# Recognition of an SCP domain-containing protein by a minibinder

The target is an SCP domain-containing protein from Mycobacteriaceae.

Target sequence: MTAGLLFGAPATALADPDQTLVDLVNEQRAKNGCGPVTPNPQLLTAAQRHADDYASLKTTDHAGSDSSTIASRVRDTGYKAGLAGEIMGGFGLNTDFPTRPDLINGWLNSPGHKKTMLDCRYTEIGMATAEATLQGDQYPTTFAVGVFAKPLNLPPGQ

Starting binder sequence: LIKKFDLEEVLEEVREGLRRGEDYFMVPSRIEFEDPKVSVLIRRAVALAVIKEVEKEEGVREASVVLLFGGDNPAAVDLAIYVKRKPS

Co-folded model of the target and the binder:
Amino acid sequence: MTAGLLFGAPATALADPDQTLVDLVNEQRAKNGCGPVTPNPQLLTAAQRHADDYASLKTTDHAGSDSSTIASRVRDTGYKAGLAGEIMGGFGLNTDFPTRPDLINGWLNSPGHKKTMLDCRYTEIGMATAEATLQGDQYPTTFAVGVFAKPLNLPPGQ
Amino acid sequence: LIKKFDLEEVLEEVREGLRRGEDYFMVPSRIEFEDPKVSVLIRRAVALAVIKEVEKEEGVREASVVLLFGGDNPAAVDLAIYVKRKPS
Repeated sequence: MTAGLLFGAPATALADPDQTLVDLVNEQRAKNGCGPVTPNPQLLTAAQRHADDYASLKTTDHAGSDSSTIASRVRDTGYKAGLAGEIMGGFGLNTDFPTRPDLINGWLNSPGHKKTMLDCRYTEIGMATAEATLQGDQYPTTFAVGVFAKPLNLPPGQ
Repeated sequence: LIKKFDLEEVLEEVREGLRRGEDYFMVPSRIEFEDPKVSVLIRRAVALAVIKEVEKEEGVREASVVLLFGGDNPAAVDLAIYVKRKPS
């Protein structure tokens, strides 16, 4: 039996970051000469919100089903962004084939996604996944949303 | 409704790539919808159909695909197709 780890989880935590995807993103950023993006719980909240929206299977873009935008989802967490970007994908698609490295490679081969993922100005990330298992599926479809940001860095007294 | 569904062209690109020793295929814009707001559900079903056909190709043991969202052509299904080959 696994020993109890229950006291270590925050009461308000909804999900853990997808650390595998974060590590893979940072591997690619390092190859591009960028600093790493550090997981941030507010950005994770924004990312998870949109990943859950995607797992509802009704949206197709950055605009949320509630008319939210990348910026509004980040702002709603209280995160003060000077710059923000978002990348999204779906994998698994009723297979058990491991596809996290494949998703990263897909983003690298899509010019808009690559530009966001490898933008060295970002310093923080929220990387979330959500699953949908449709009737008749043997395996879930996994949707991933990565929210990248640079904190707003105002001089003192502004 | 589907505006363009060039599955045989996708499969021919896969076959040619397999002959060159490739196991990754970025397939933009071979599959497009009339409505760019087609749901994730339908996009998934199209991707599954492509994967099932790729898995029928000679020497292919297993295939996978990712859907890329928020790309330059929202009416398109841009597929990153990956193939695992059968053992020699």

Every structure and every effect on binding described here is a prediction model's estimate, presumably reasonable but never measured.

## Step 1: V38L and F69R

The predicted grip of the V38L and F69R variant on the target loosens sharply. In the starting design, binder V38 only grazes target T60. Binder F69, in a loop, rests against target Y54, M88, G89 and F143, while its backbone hydrogen-bonds to M88 and H113. The variant cannot be placed reliably on the target, so there are no new contacts to read. A charged arginine in that largely nonpolar patch is the likelier cause, although the two swaps are not separated. The starting design remains the running best.

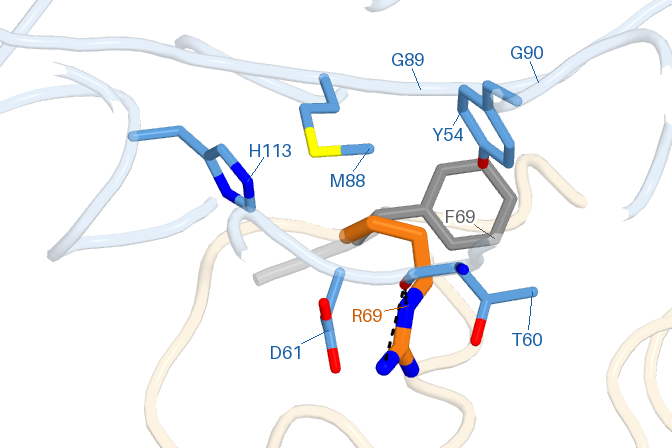
F69R among target Y54, T60, M88, G89 and H113, with the old side chain gray, the new one orange and the target's residues blue. Only one of the repeated predictions is pictured each time, with dashes for its possible hydrogen bonds; some don't hold up in repeat predictions, and the text doesn't count them.

## Step 2: V38I

V38I yields a binder that is predicted to grip the target more firmly than the running best. Isoleucine adds one carbon to this loop position and keeps valine's branching next to the backbone. Both residues only brush target T60, and binder L41 loses its contact with target L134, so the contacts do not explain the gain. V38I is carried forward.

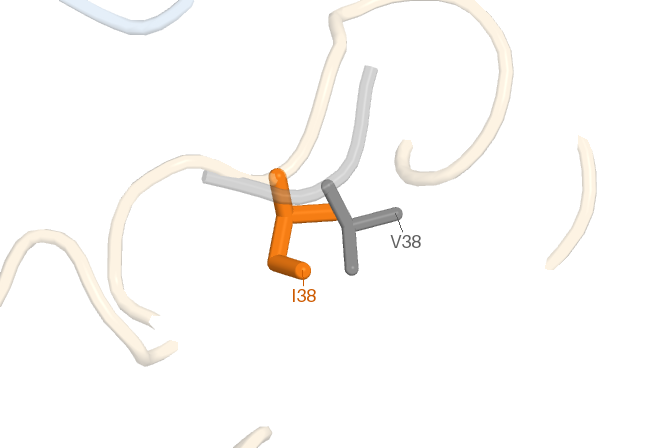
V38I, with no target residue near enough to be drawn.

## Step 3: K37R and L68Y

For K37R with L68Y, the model expects binding to fall steeply. Binder loop position 37 stays positive and still just grazes target T60. On the binder's second strand, L68 lies against target G106, where the lack of a side chain leaves a hollow in a helix. Tyrosine also reaches target L103 and W107 and hydrogen-bonds to the L103 backbone. Elsewhere, binder V66 trades target D102 for F91, and binder Y24 and R44 lose contact with target N105 and L93, respectively. The larger ring may earn its contacts by disturbing the surrounding fit. Neither swap is kept.

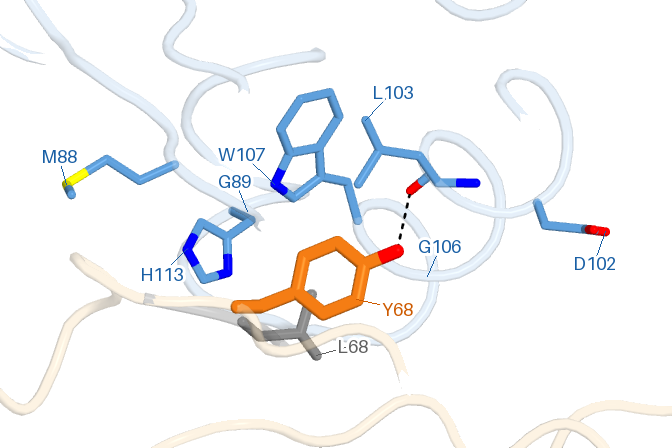
L68Y beside target L103, G106, W107 and H113.

## Step 4: L41V

As far as predicted binding goes, L41V is detrimental. This residue on the binder's second helix touches target L57 before and after the swap, while a hydrogen bond to target T95 passes from binder S64 to binder E62. Valine is shorter than leucine and less suited to a helix, so it may cover L57 less well or weaken the local structure. The running best keeps L41.

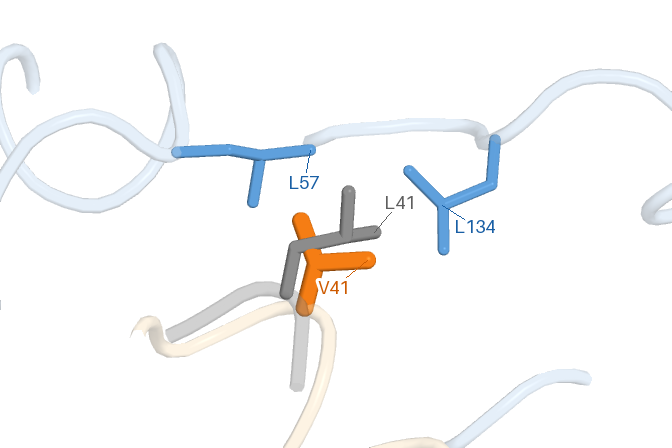
L41V with target L57 and L134.

## Step 5: L67M and F69V

The L67M and F69V variant is weighed against the running best, and its predicted binding is judged better. On the binder's second strand, methionine keeps leucine's backbone hydrogen bond with target G90 and its contacts with G90 and L93. Binder V69 gives up the ring's contacts with target G89 and F143, but still meets Y54 and M88 and retains the backbone bonds to M88 and H113. An aromatic ring thus appears unnecessary here. The contacts offer no clear reason for the gain, and neither swap can take sole credit. Both join the running best.

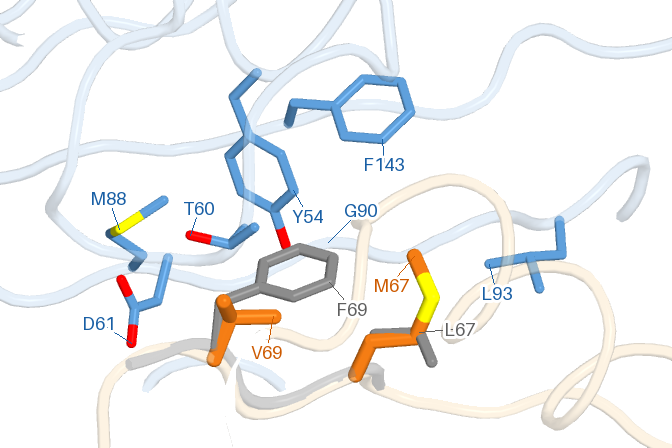
F69V and L67M with target Y54, M88, G90, L93 and F143.

## Step 6: E62K

Consider E62K: it leaves predicted binding about the same. Binder E62, on the second strand, touches target T95 and F97 and sits near the like charge of target D96. Lysine removes that repulsion but touches only F97. Binder K84 also loses its salt bridge to D96, while binder I38 gains a backbone hydrogen bond to target T60. These changes may offset one another, or the repulsion may matter little. E62 stays.

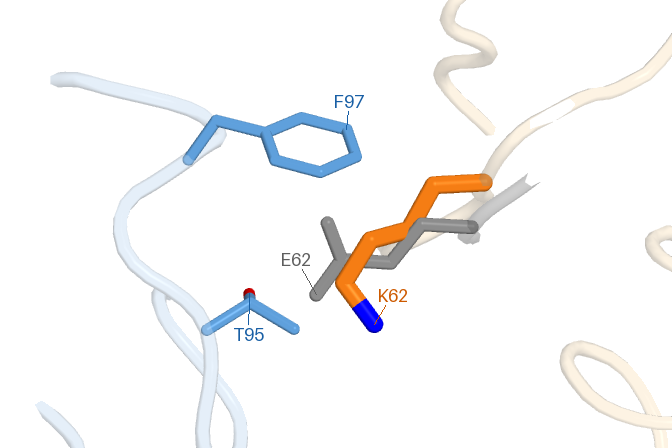
E62K next to target T95 and F97.

## Step 7: P28S

The modelled grip of the P28S variant on the target tightens. Proline, on the binder's first strand, has no lasting contact with the target, and serine only skims target N109. The larger change is at binder Y24, which now leans on target F97 and D102 and hydrogen-bonds to D102. Meanwhile, binder V66 loses contact with D102, and binder M67 no longer packs against target G90 and L93. Proline restricts the backbone and lacks an amide hydrogen, so replacing it plausibly lets the strand settle and present Y24 better. P28S is carried forward.

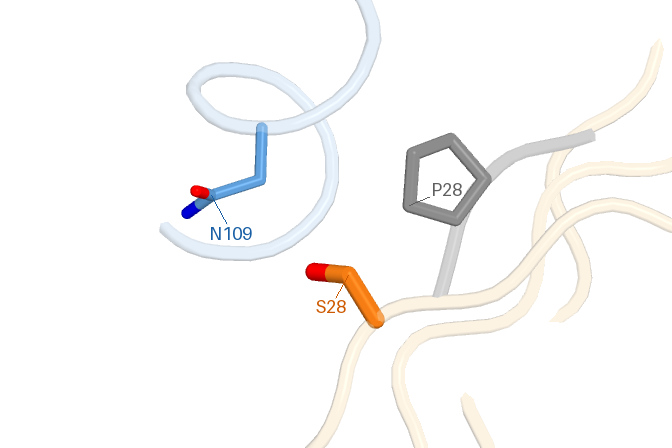
P28S near target N109, with the old binder overlaid on the new pose.

## Step 8: K37R

K37R yields a binder that is expected to grip the target about as firmly as the running best. Either positive side chain makes only glancing contact with target T60, as befits a peripheral loop position. Binder D72 gains a contact with target G112, and binder R44 loses its hydrogen bond to target T141. This result points to L68Y as the likely liability in step 3, though the background has since changed. K37 stays.

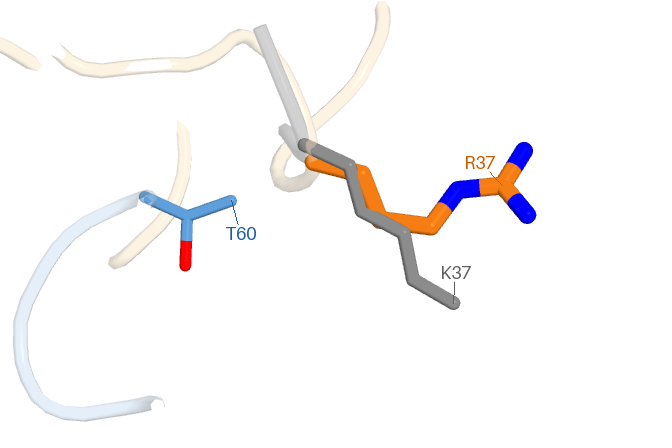
K37R beside target T60.

## Step 9: V66P and Y82H

For V66P with Y82H, the model expects a large drop in binding. Binder V66, on the second strand, sits against target P98 and L103. Binder Y82, on the third, covers target F97, P98 and D102, and hydrogen-bonds to N105 and the D102 backbone. No dependable arrangement of the complex emerges after the swaps. Proline could distort the strand that pairs with the target, and histidine lacks tyrosine's reach, so either or both may be responsible. Both are discarded.

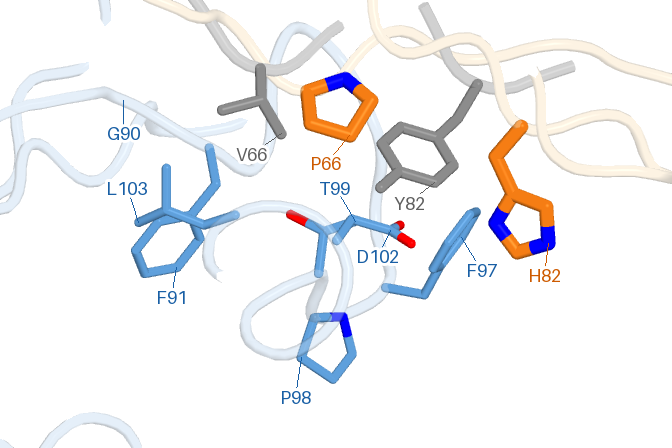
Y82H and V66P with target F91, F97, P98, D102 and L103.

## Step 10: V40I

In terms of computed binding, V40I is roughly neutral. Binder V40, on the second helix, nestles among target Y54, L57, T59 and T60 and shares a backbone hydrogen bond with T59. Isoleucine keeps only the L57 and T60 contacts, and binder L41, R44 and M67 each lose a hydrogen bond. New packing by binder M67, L68 and V69, against target L93, S110 and T60 respectively, may compensate. The running best retains V40.

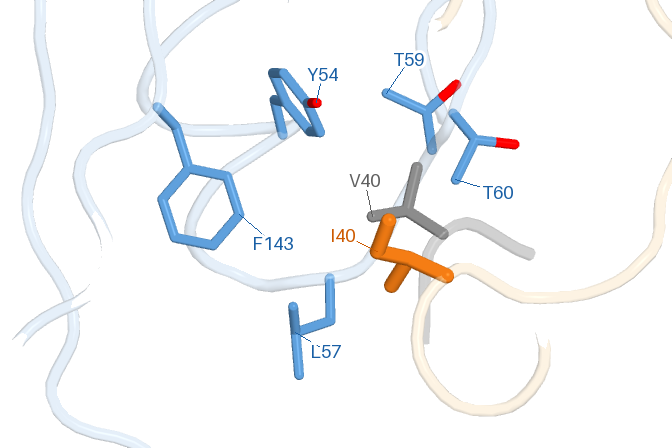
V40I among target Y54, L57, T59, T60 and F143.

## Step 11: L68Y and K84M

Set against the running best, the L68Y and K84M variant is judged far worse in predicted binding. Binder position 84, on the third strand, touches target F97 with either side chain, though methionine removes its charge. Binder L68 meets target G106 and W107, and tyrosine adds G89, L103 and a hydrogen bond to the L103 backbone. However, binder V40 and L41 lose their backbone bonds with target T59 and L57. A second large loss involving Y68 suggests that the ring is too bulky, although it is accompanied by another swap both times. Neither swap is kept.

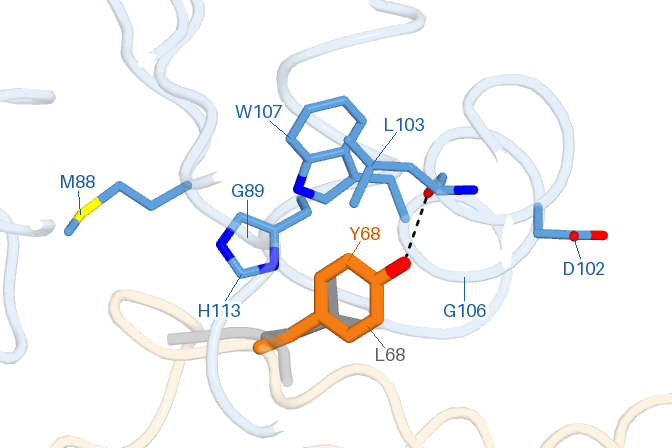
L68Y with target G89, L103, G106 and W107.

## Step 12: M26I and A63I

Take M26I and A63I together: they are predicted to hurt binding badly. Binder M26, on the first strand, reaches target N109, whereas the shorter isoleucine finds no stable partner. On the second strand, binder A63 skims target T95 and F97, and isoleucine skims only F97. Binder Y24 also stops packing against target D102, and binder D78 loses its hydrogen bond to target S110. Lost reach at position 26 and added bulk at 63 are both plausible causes. The running best is unchanged.

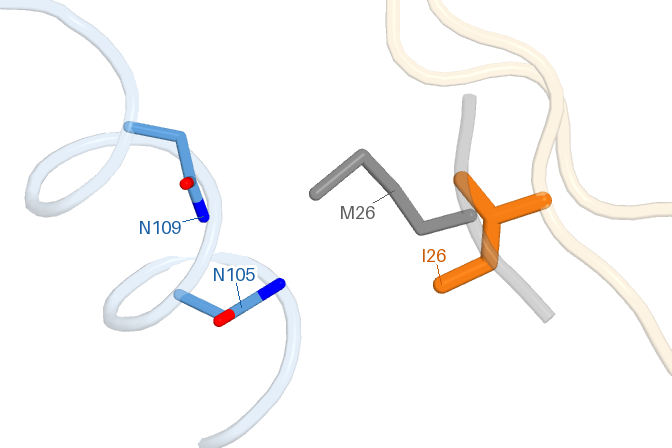
M26I near target N105 and N109.

## Step 13: L68I and V69F

The computed grip of the L68I and V69F variant loosens greatly. Binder I68 keeps target G106 and W107 and adds H113. The restored binder F69 reaches target G89 and F143 again, and meets M88 through a backbone hydrogen bond in place of packing. Yet binder V40, L41 and M67 lose their backbone bonds to target T59, L57 and Y54, respectively. The local gains may come at the expense of how the whole binder sits. Both swaps are dropped.

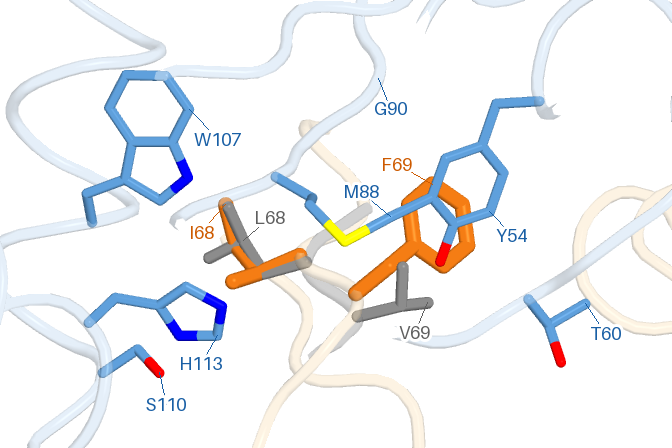
L68I and V69F with target Y54, M88, W107 and H113.

## Step 14: L68I

L68I alone yields a binder that is predicted to grip less firmly than the running best. Isoleucine again adds target H113 to G106 and W107. Binder R43 and V69 gain contact with target T60, but binder V40 and L41 again lose their backbone bonds, and binder R44 loses its bond to target T141. Moving the side-chain branch nearer the backbone seems to spoil the fit against the target helix. The loss is smaller than in step 13, which suggests that V69F has a cost of its own there. L68 stays.

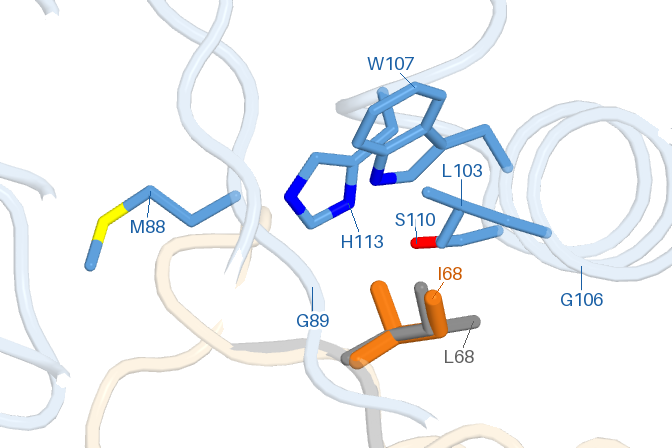
L68I beside target L103, G106, W107, S110 and H113.

## Step 15: I38T

For I38T, the model expects binding to hold about steady. Like isoleucine, the polar threonine scarcely reaches target T60. Binder R43 and V69 gain contact with T60, while binder V40 loses target Y54 and T59. A fully nonpolar side chain therefore seems unnecessary at this loop position. The running best keeps I38.

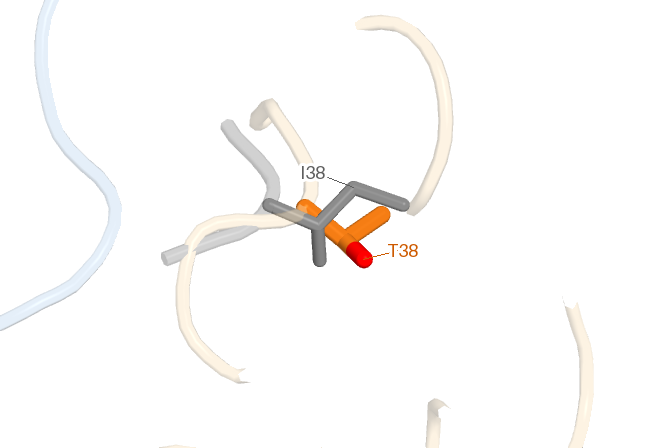
I38T, with no target residue close enough to appear.

## Step 16: Y24L

As far as modelled binding goes, Y24L is harmful. Binder Y24, on the first strand, lies against target F97 and D102 and hydrogen-bonds to D102. Leucine, shorter and without a hydroxyl, makes no persistent contact. Binder V40 and L41 also lose their backbone bonds, and new hydrogen bonds from binder R43 and E62 to target T60 and T95 apparently fail to compensate. This supports the idea that Y24 contributes to the gain in step 7. Y24 is retained.

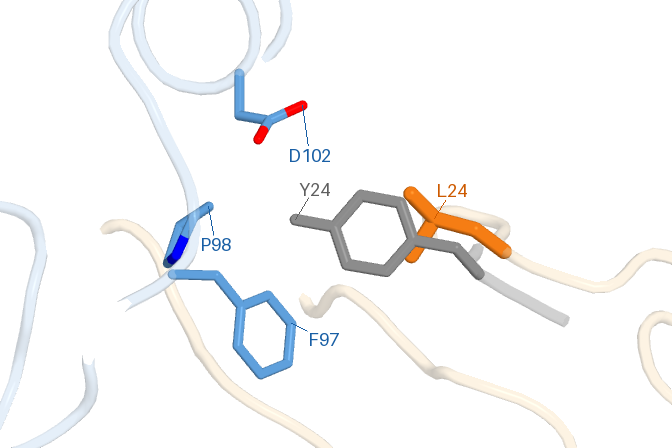
Y24L with target F97, P98 and D102.

## Step 17: A63R

The A63R variant is compared with the running best, and its predicted binding is judged worse. Despite its length, arginine at this second-strand position only brushes target T95 and F97, as alanine does. Binder D72 gains a contact with target G112. These contacts do not account for the loss, though a large side chain may sit poorly within the binder itself, which would also fit step 12. A63 stays.

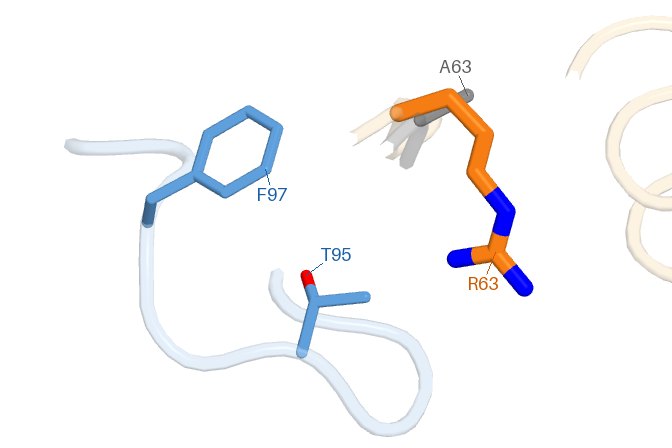
A63R near target T95 and F97.

## The resulting design

The overall best is the design from step 7, carrying P28S, V38I, L67M and F69V. Its predicted binding is far better than that of the starting design, and its interface is modelled with confidence.

Final binder sequence: LIKKFDLEEVLEEVREGLRRGEDYFMVSSRIEFEDPKISVLIRRAVALAVIKEVEKEEGVREASVVMLVGGDNPAAVDLAIYVKRKPS

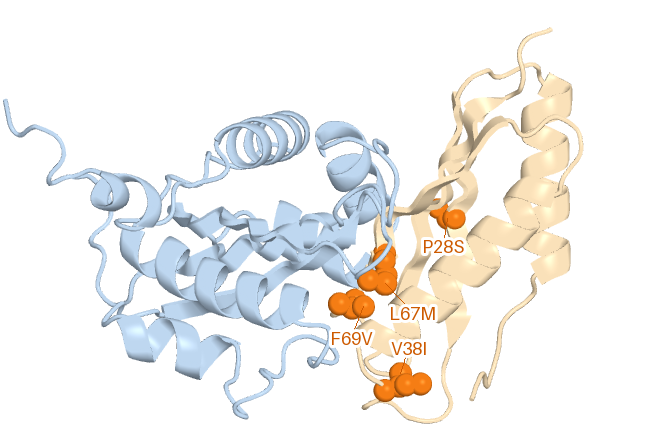
The whole final complex, with the target pale blue, the binder pale orange and the side chains that differ from the start shown as orange spheres.

## What this target wants from a binder

The predictions favor a binder strand that pairs with the backbone of target G90 and, with the adjoining loop, presents nonpolar side chains of moderate size. Binder M67 supplies that backbone bond, V66 meets target P98 and L103, L68 fits against target G106 and W107, and V69 covers target Y54 and M88. On the binder's second helix, valine or isoleucine at 40 and leucine at 41 suit the patch around target L57, while R44, never swapped, forms a salt bridge with target D137.

Around target F97 and D102, the favored design uses binder Y24 and Y82, which combine broad packing with hydrogen bonds. Binder M26 reaches target N109, and serine is preferred to proline at binder position 28. Binder positions 37, 38 and 62 show some latitude.

The predictions argue against isoleucine at binder position 68, valine at 41, leucine at 24 and arginine at 63. Paired swaps also cast doubt, less certainly, on tyrosine at 68, arginine or phenylalanine at 69, proline at 66, histidine at 82 and isoleucine at 26 or 63. Extra contacts at a single residue are a poor guide to predicted binding, and the favored side chains appear to be those that let the binder's strands and helix sit on the target together.